# Binding a basic, greasy helix: a nanobody against a Holliday junction resolvase

The target is a Holliday junction resolvase from Paenibacillaceae, a member of a group of enzymes that cut four-way DNA junctions. The binder is a nanobody, and residues in both chains are numbered sequentially.

Target sequence: MQKLNIVGIPPTLNEVKRMHYMIQAKEKKRWEQLVRIEVKVQKLQPIDKPVIVTYRFHFKDERRRDPDGYAYSAKAIQDGLVKSGILSDDSFRYVKELRIAEGERRKVAGITIEMEEVA

Starting binder sequence: QVQLVESGGGSVQPGGSLRLSCVVSGYTFTASYIGWFRQVPGKGLEWVSGIIDFTGATYYADSVKGRFTISQDNAKNTVYLQMNSLKPEDTAMYYCAALMVPDDSDDILEYWGKGTQVTVSS

In silico complex, binder last:
């Protein structure tokens, strides 16, 4: 099982809807490029087998948060993983399950991406 | 054209402190990683610390954790390495380097500074 650790959380859909359209495109590109750098820095290797992918969100506080609201945030990271070649594809043939999970409270918010090969 | 210029090196006694600076110019990419590396003559290059400019995420080699702190000042396009509790084994030429992803490419580009000498001796 490989893990990627990201500092910060990509915007939710509601946050993106409040952005000017030029800012939306720039944010999407920044997160994609960040993932490309992080996979190199953290020495991730391509996975050529079907996977279960868990996006584990680590928040700074205990405010109420709905898991489905963070699917858009997770997709920004997943698009970067596909473009970087870590995930070959994001269809059901390859990503058998996609999980949104709550992690630990942290001083700095972030996401742990857990990618488990299916035997 | 991306250029990296290190400064802040010098001589210091064991237990002392130095602050290295890496000024980045010509920066046109949307995300980058800036790292510090060091080299003792006759030995390989050793990674020391790094920072992602976009998120502020920081990374440290085990040999420097708790003693070195990497930080950035985006208003000055500068990355700092605060080096405390310096030891003779920290003596090396220190280089900053950048990894950048162009907007229109899958390649990761590397840029290097010319280095700044740090000497820790009695």
């Amino acid at each position: 099982m490989q893990k990627l650790n990201i500092v910060g959380i990509p915007p939710t859909l509601n946050e993106v809807k409040r952005m000017h359209y030029m800012i939306q495109a720039k944010e999407k590109k920044r997160w994609e490029q960040l993932v490309r750098i992080e996979v190199k820095v953290q020495k991730l290797q391509p996975i050529d087998k079907p996977v279960i992918v868990t996006y584990r969100f680590h928040f700074k506080d205990e405010r109420r948060r709905d898991p489905d609201g963070y699917a858009y945030s997770a997709k920004a990271i997943q698009d970067g993983l596909v473009k970087s070649g870590i995930l070959s594809d994001d269809s059901f043939r390859y990503v058998k399950e996609l999980r949104i999970a709550e992690g630990e409270r942290r001083k700095v918010a972030g996401i742990t991406i857990e990618m488990e090969e299916v035997a | 054209q991306v250029q990296l210029v290190e400064s802040g090196g010098g001589s210091v006694q064991p237990g002392g402190s130095l602050r290295l600076s890496c000024v980045v110019s010509g920066y046109t990419f949307t995300a980058s990683y800036i790292g510090w590396f060091r080299q003792v003559p006759g030995k390989g290059l050793e990674w020391v610390s790094g920072i992602i400019d976009f998120t502020g995420a920081t990374y440290y080699a085990d040999s420097v954790k708790g003693r070195f702190t990497i930080s950035q000042d985006n208003a000055k396009n500068t990355v700092y390495l605060q080096m405390n509790s310096l030891k003779p084994e920290d003596t090396a030429m220190y280089y900053c380097a950048a990894l950048m992803v162009p907007d229109d490419s899958d390649d990761i580009l590397e840029y290097w500074g010319k280095g700044t000498q740090v000497t820790v001796s009695s």

The site poses a mixed chemical problem. Most of it is helix, where the target's Lys29, Arg30, Arg36 and Lys40 bring positive charge, while Trp31, Leu34, Ile37 and Val41 offer nonpolar surface. Gln33 sits among them as a polar partner, and Val7 adds a small greasy patch from a strand. A good binder has to cover the nonpolar parts and still satisfy the charged and polar ones.

The starting binder uses all three of its variable loops, CDR1, CDR2 and CDR3. Its Phe54 lies against Arg30, Trp31 and Leu34, and its Asp106 pairs with Arg36. Everything here, structures and outcomes alike, is computed by a model that scores the interface; nothing has been measured.

Each variant carries one mutation and is compared with the reference, the best design so far. The starting binder is the first reference.

## p.Ser32Gln

Binder residue 32 is in CDR1. The original serine is small and only just reaches the target's Ile37.

Introduced into this binder, p.Ser32Gln is a predicted improvement for binding, and the variant becomes the reference.

In the model, Gln32 hydrogen-bonds to the target's Gln33 and also contacts Ile37. Some neighbors shift too: the binder's Trp47 and Tyr59 gain contacts, while Ala31, Ile52 and Thr55 each lose one. A likely reason for the gain is reach, since glutamine is longer than serine and still polar.

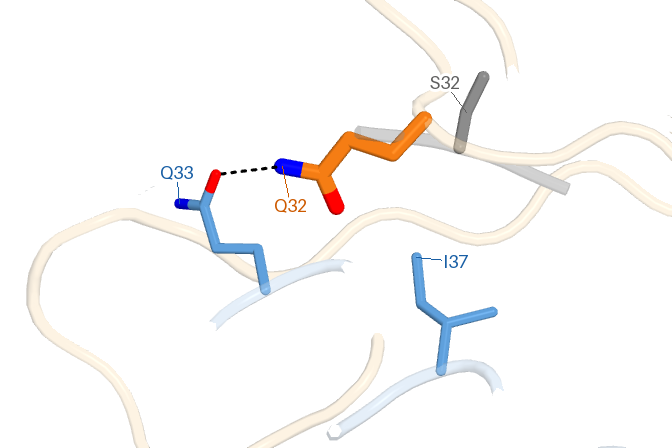
p.Ser32Gln, with the old side chain in gray, the new one in orange, and the target's Gln33 and Ile37 in blue. Each close-up shows one of several predicted models, with close polar atoms joined by dashes; the description keeps to bonds found in a majority of the models.

## p.Tyr33Asn

Next along CDR1, the binder's Tyr33 rests on the target's Ile37 and Val41, both nonpolar.

Variant p.Tyr33Asn, scored against the target: a large predicted loss in affinity. The reference stays as it is.

The model does not place Asn33 reliably, so no replacement contacts can be read. The loss probably reflects swapping a large aromatic ring for a small polar group beside two greasy side chains.

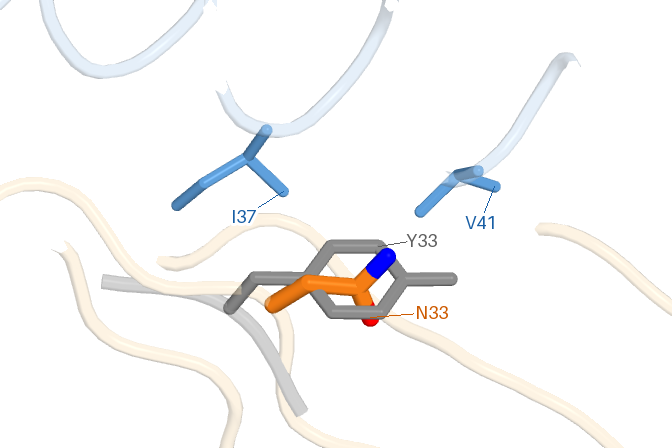
p.Tyr33Asn beside the target's Ile37 and Val41.

## p.Asp103Ser

Asp103 is in CDR3. Its backbone hydrogen-bonds to the target's Lys29, and its side chain hydrogen-bonds to Gln33.

If you make p.Asp103Ser in this binder, predicted binding to the target goes down, and the reference is kept.

The position of Ser103 is uncertain in the model, and neither hydrogen bond can be confirmed. Serine is polar but uncharged, so losing a negative charge near basic residues may be part of the cost.

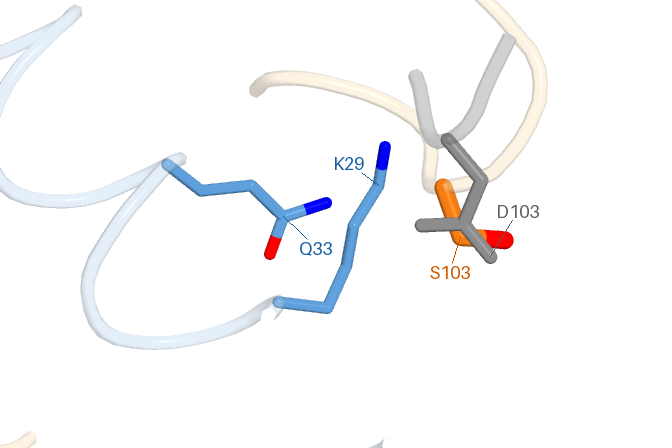
p.Asp103Ser beside the target's Lys29 and Gln33.

## p.Leu99Asn

Leu99, near the start of CDR3, sits against the target's Ile37.

Assessed p.Leu99Asn; the binder is predicted to underperform the reference by a wide margin. The mutation is not carried forward.

Asn99 has no dependable placement. Asparagine is close to leucine in size but polar, so the likely problem is the loss of a nonpolar side chain next to an isoleucine.

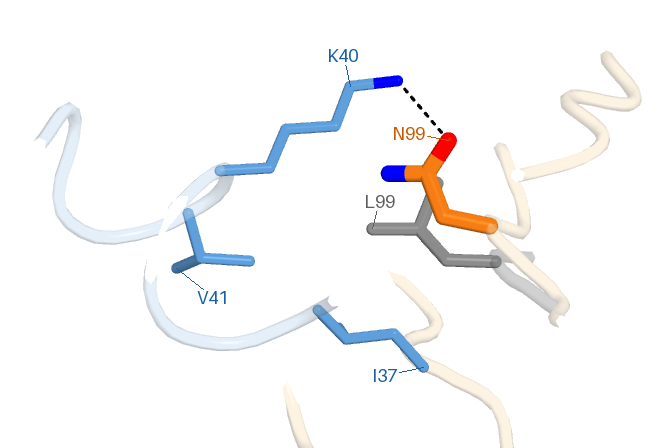
p.Leu99Asn near the target's Ile37, Lys40 and Val41.

## p.Phe54Gln

Phe54, in CDR2, covers the target's Arg30, Trp31 and Leu34, a broad contact for one side chain.

Scored the p.Phe54Gln variant; the predicted verdict is detrimental. The reference still has Phe54.

Gln54 keeps only a marginal contact with Arg30. Elsewhere, Ile52, Thr55 and Tyr59 pick up contacts while Gln32 and Trp47 lose some, and the gains evidently do not compensate. Glutamine can reach, but it probably cannot replace an aromatic ring against tryptophan and leucine.

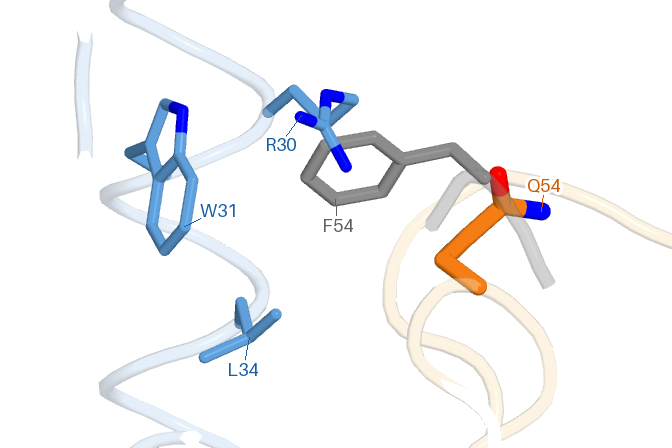
p.Phe54Gln near the target's Arg30, Trp31 and Leu34.

## p.Asp106Pro

In CDR3, Asp106 meets the target's Arg36 twice, with a hydrogen bond from its backbone and a salt bridge from its side chain.

Flagging p.Asp106Pro: by prediction, probably indistinguishable from the reference, which therefore does not change.

Pro106 keeps the backbone hydrogen bond to Arg36, but the salt bridge is gone, as is the backbone hydrogen bond from Asp103 to Lys29. The salt bridge may therefore add little here. Opposite charges in contact do not always earn a visible gain.

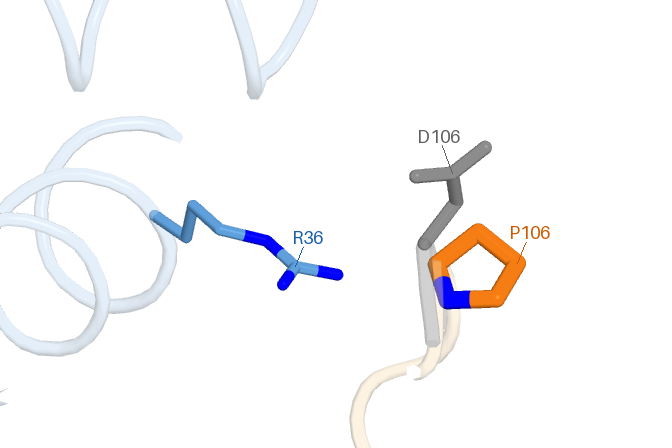
p.Asp106Pro beside the target's Arg36.

## p.Phe54Ile

Back in CDR2, this mutation replaces the same Phe54, with its contacts to Arg30, Trp31 and Leu34, by a side chain that is nonpolar but not aromatic.

Introduced into this binder, p.Phe54Ile is a large predicted setback for binding, and Phe54 remains in the reference.

Ile54 is not confidently positioned. Being nonpolar is apparently not enough at this position; the smaller isoleucine also lacks the flat ring that can lie against tryptophan and arginine.

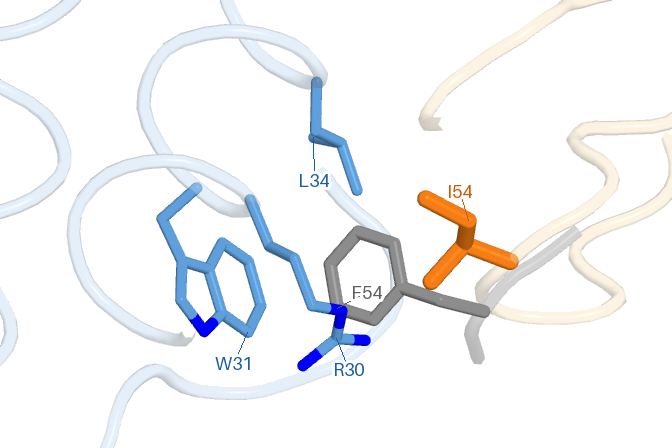
p.Phe54Ile near the target's Arg30, Trp31 and Leu34.

## p.Asp103Trp

Asp103 in CDR3 still links to Lys29 through its backbone and to Gln33 through its side chain. Here a bulky aromatic residue takes its place.

Variant p.Asp103Trp, scored against the target: a predicted loss in affinity. The reference keeps its aspartate.

The model gives no trustworthy location for Trp103. As with serine, the negative charge is lost, and the added size brings no contact that can be relied on.

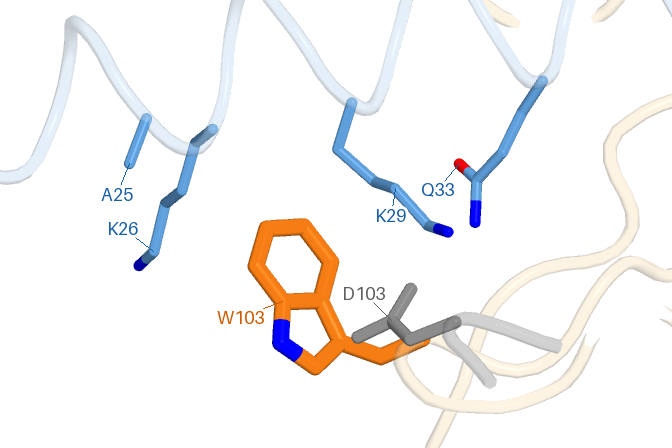
p.Asp103Trp, with the target's Ala25, Lys26, Lys29 and Gln33 nearby.

## p.Glu110Tyr

Glu110 lies at the far end of CDR3, where it contacts the target's Lys40 and forms a salt bridge with it.

If you make p.Glu110Tyr in this binder, predicted binding to the target goes down. The variant is set aside.

Tyr110 cannot be placed with confidence. Tyrosine has no carboxylate to pair with the lysine, so a lost charge pair is the simplest explanation.

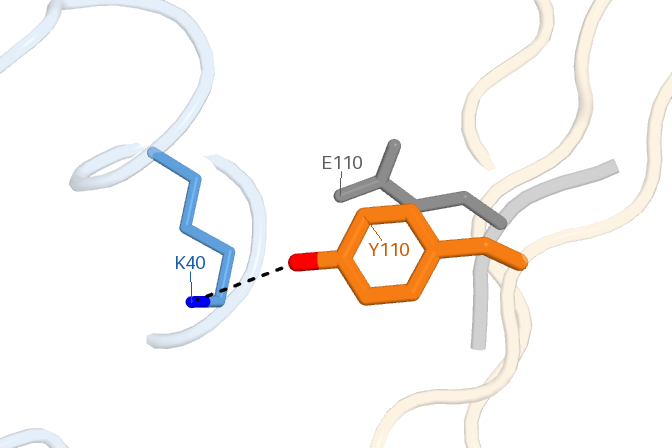
p.Glu110Tyr beside the target's Lys40.

## p.Ala57Trp

Ala57, in CDR2, is a small residue touching the target's Val7.

Assessed p.Ala57Trp; the binder is predicted to underperform the reference, which carries on with alanine.

No settled pose emerges for Trp57. The likely issue is size: tryptophan is far larger than alanine, and the space beside Val7 may not accommodate it without disturbing the fit.

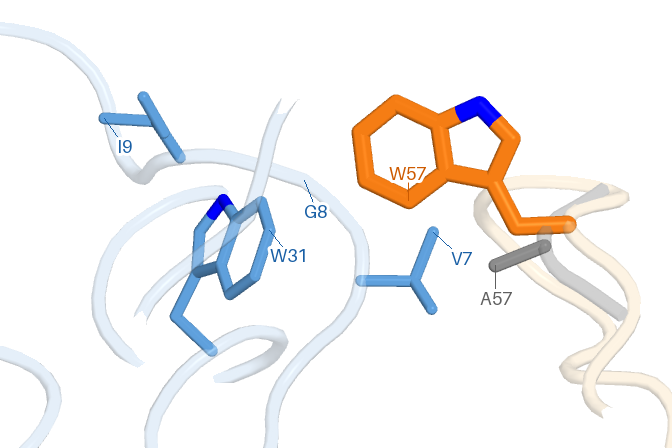
p.Ala57Trp, with the target's Val7, Gly8, Ile9 and Trp31 nearby.

## p.Phe54Tyr

This is the most conservative change at position 54. Tyrosine keeps the aromatic ring that covers Arg30, Trp31 and Leu34 and adds one hydroxyl group.

Scored the p.Phe54Tyr variant; the predicted verdict is strongly detrimental. Phe54 stays in the reference.

Tyr54 has no reliable pose, so the contacts do not explain the size of the drop. One possibility is that the extra polar group is poorly tolerated in a largely nonpolar contact.

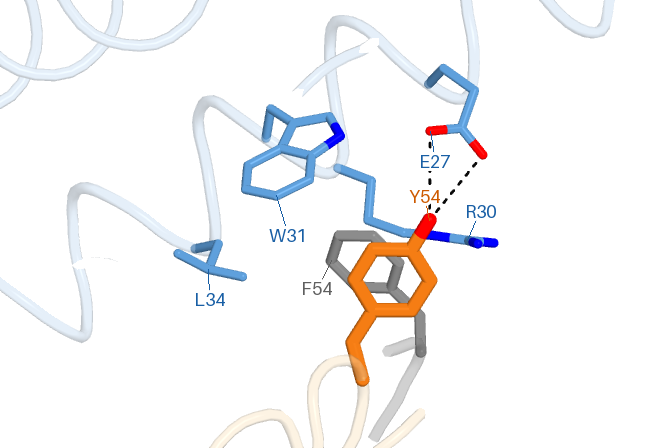
p.Phe54Tyr near the target's Glu27, Arg30, Trp31 and Leu34.

## p.Pro102Leu

Pro102, in CDR3 between Val101 and Asp103, has only a marginal contact with the target's Gln33.

Flagging p.Pro102Leu: by prediction, probably indistinguishable from the reference. The proline is retained.

Leu102 touches Gln33 just as lightly. The backbone hydrogen bond from Asp103 to Lys29 disappears, with no clear effect on the prediction. A side chain with so little contact plausibly has little direct influence.

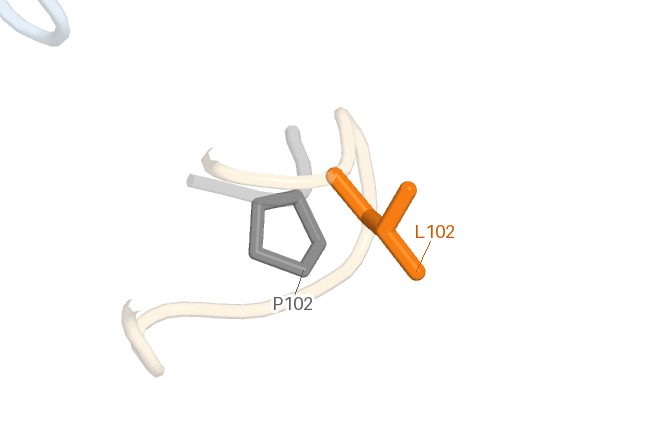
p.Pro102Leu, with no target residue close enough to be drawn.

## p.Ala31Pro

Ala31 is in CDR1, just before Gln32. In the reference it makes no steady contact with the target.

Introduced into this binder, p.Ala31Pro is a predicted improvement for binding, and the variant becomes the new reference, now carrying Pro31 and Gln32.

Pro31 contacts the target's Arg30, Gln33 and Leu34. In exchange, Gln32 loses its hydrogen bond to Gln33 and its contact with Ile37. Ile52 and Thr55 in CDR2 gain contacts. The larger nonpolar surface of proline likely helps, although the shift of the surrounding residues means it may not be the whole story.

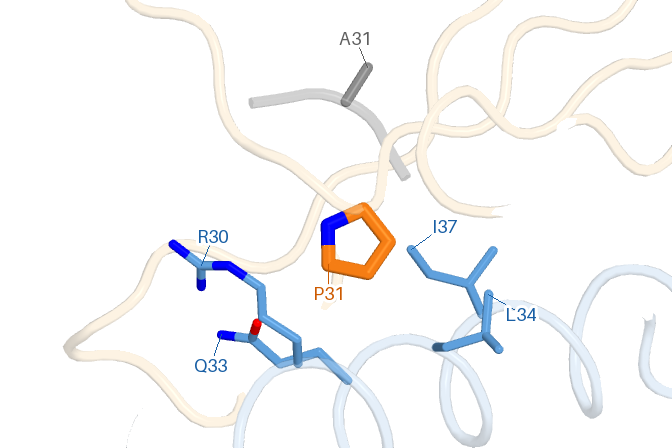
p.Ala31Pro near the target's Arg30, Gln33, Leu34 and Ile37, with the old binder laid onto the new pose.

## p.Pro102Leu, with Pro31 in place

The same CDR3 mutation is now made in the new reference. Pro102 again has only a slight contact with Gln33.

Variant p.Pro102Leu, scored against the target: a large predicted loss in affinity. The reference is unchanged.

Leu102 itself makes the same slight contact. The difference lies in CDR1, where Pro31 loses all three of its target contacts and Gln32 recovers its hydrogen bond to Gln33. Losing the Pro31 contacts may account for the drop, but the contacts do not show why a change at 102 would cause it. The lesson is that a mutation's effect depends on its background.

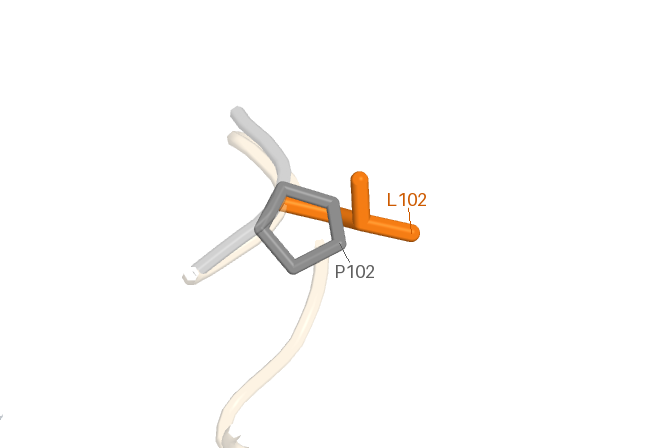
p.Pro102Leu in the Pro31 background, with no target residue close enough to be drawn.

## p.Thr30Asn

Thr30, in CDR1 beside Pro31, is only lightly in contact with the target's Arg30 and Gln33.

If you make p.Thr30Asn in this binder, predicted binding to the target goes down sharply, and Thr30 is kept.

Asn30 has no steady target contact, and Pro31 again loses Arg30, Gln33 and Leu34. Glu110 gains a salt bridge with Lys40, which does not rescue the variant. The loss of the Pro31 contacts probably matters more than the slight contact of residue 30 itself.

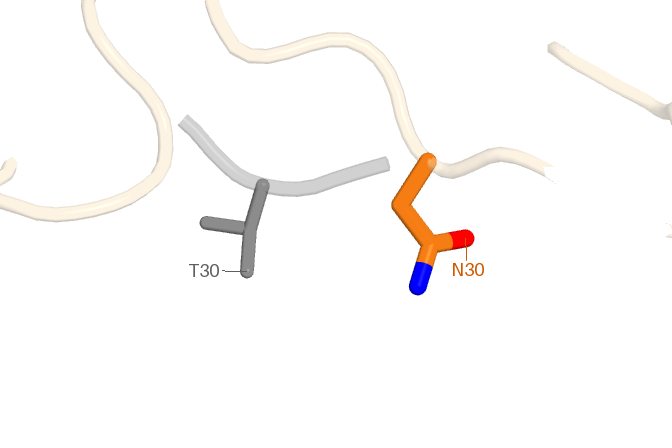
p.Thr30Asn, with the old binder laid onto the new pose and no target residue close enough to be drawn.

## p.Leu99Tyr

Leu99 in CDR3 returns, this time in contact with the target's Lys40. The mutation replaces it with a larger aromatic residue.

Assessed p.Leu99Tyr; the binder is predicted to outperform the reference, and takes its place.

Tyr99 keeps the contact with Lys40 and adds Val41, and Glu110 forms a salt bridge with Lys40. Tyrosine's larger aromatic surface is a reasonable explanation, and it fits the poor result with small, polar asparagine.

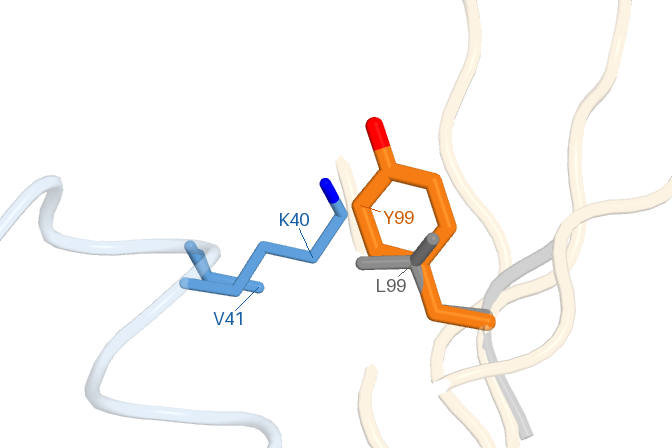
p.Leu99Tyr beside the target's Lys40 and Val41.

## The best design

The overall best design carries p.Ala31Pro, p.Ser32Gln and p.Leu99Tyr. It is predicted to be far better than the starting binder, though confidence in its modelled interface is only moderate.

Final binder sequence: QVQLVESGGGSVQPGGSLRLSCVVSGYTFTPQYIGWFRQVPGKGLEWVSGIIDFTGATYYADSVKGRFTISQDNAKNTVYLQMNSLKPEDTAMYYCAAYMVPDDSDDILEYWGKGTQVTVSS

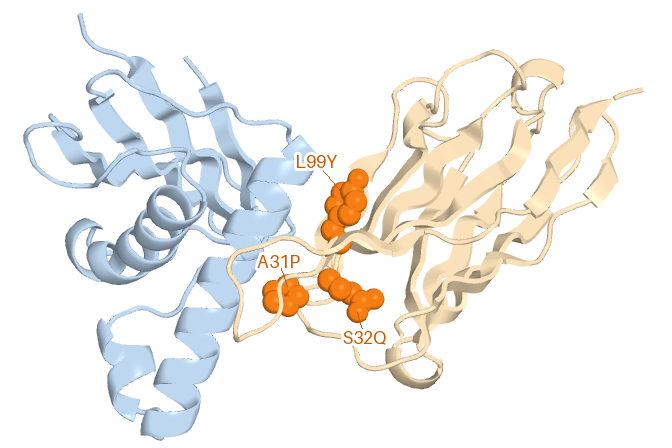
The whole final complex, with the target in pale blue, the binder in pale orange, and the side chains that differ from the start shown as orange spheres.

## What this target wants from a binder

The predictions favor an aromatic, nonpolar side chain at binder position 54, against the target's Arg30, Trp31 and Leu34. Phenylalanine outranks glutamine, isoleucine and even tyrosine there, so this is the position to leave alone. Position 33 also favors its aromatic tyrosine over asparagine, next to Ile37 and Val41. At position 99, a large side chain with nonpolar surface is favored: tyrosine over leucine, and leucine over asparagine.

Charge seems to matter in places. Aspartate at 103, near Lys29, Arg30 and Gln33, is favored over both serine and tryptophan, and glutamate at 110, facing Lys40, over tyrosine. At 106, however, losing the salt bridge to Arg36 makes no clear difference, so each charge pair has to be judged separately.

In CDR1, proline at 31 is favored for its contacts with Arg30, Gln33 and Leu34. Glutamine at 32 helps when introduced, but its contacts fade once Pro31 arrives, so its share in the final design is unclear. Small alanine at 57 is favored over bulky tryptophan beside Val7.

What to avoid, then, is polar replacements on the nonpolar patches, bulk at 57, and loss of the acidic groups at 103 and 110. Thr30 and Pro102 also deserve care once Pro31 is present: they touch the target only lightly, yet changing either one coincides with the loss of Pro31's contacts and a large predicted drop.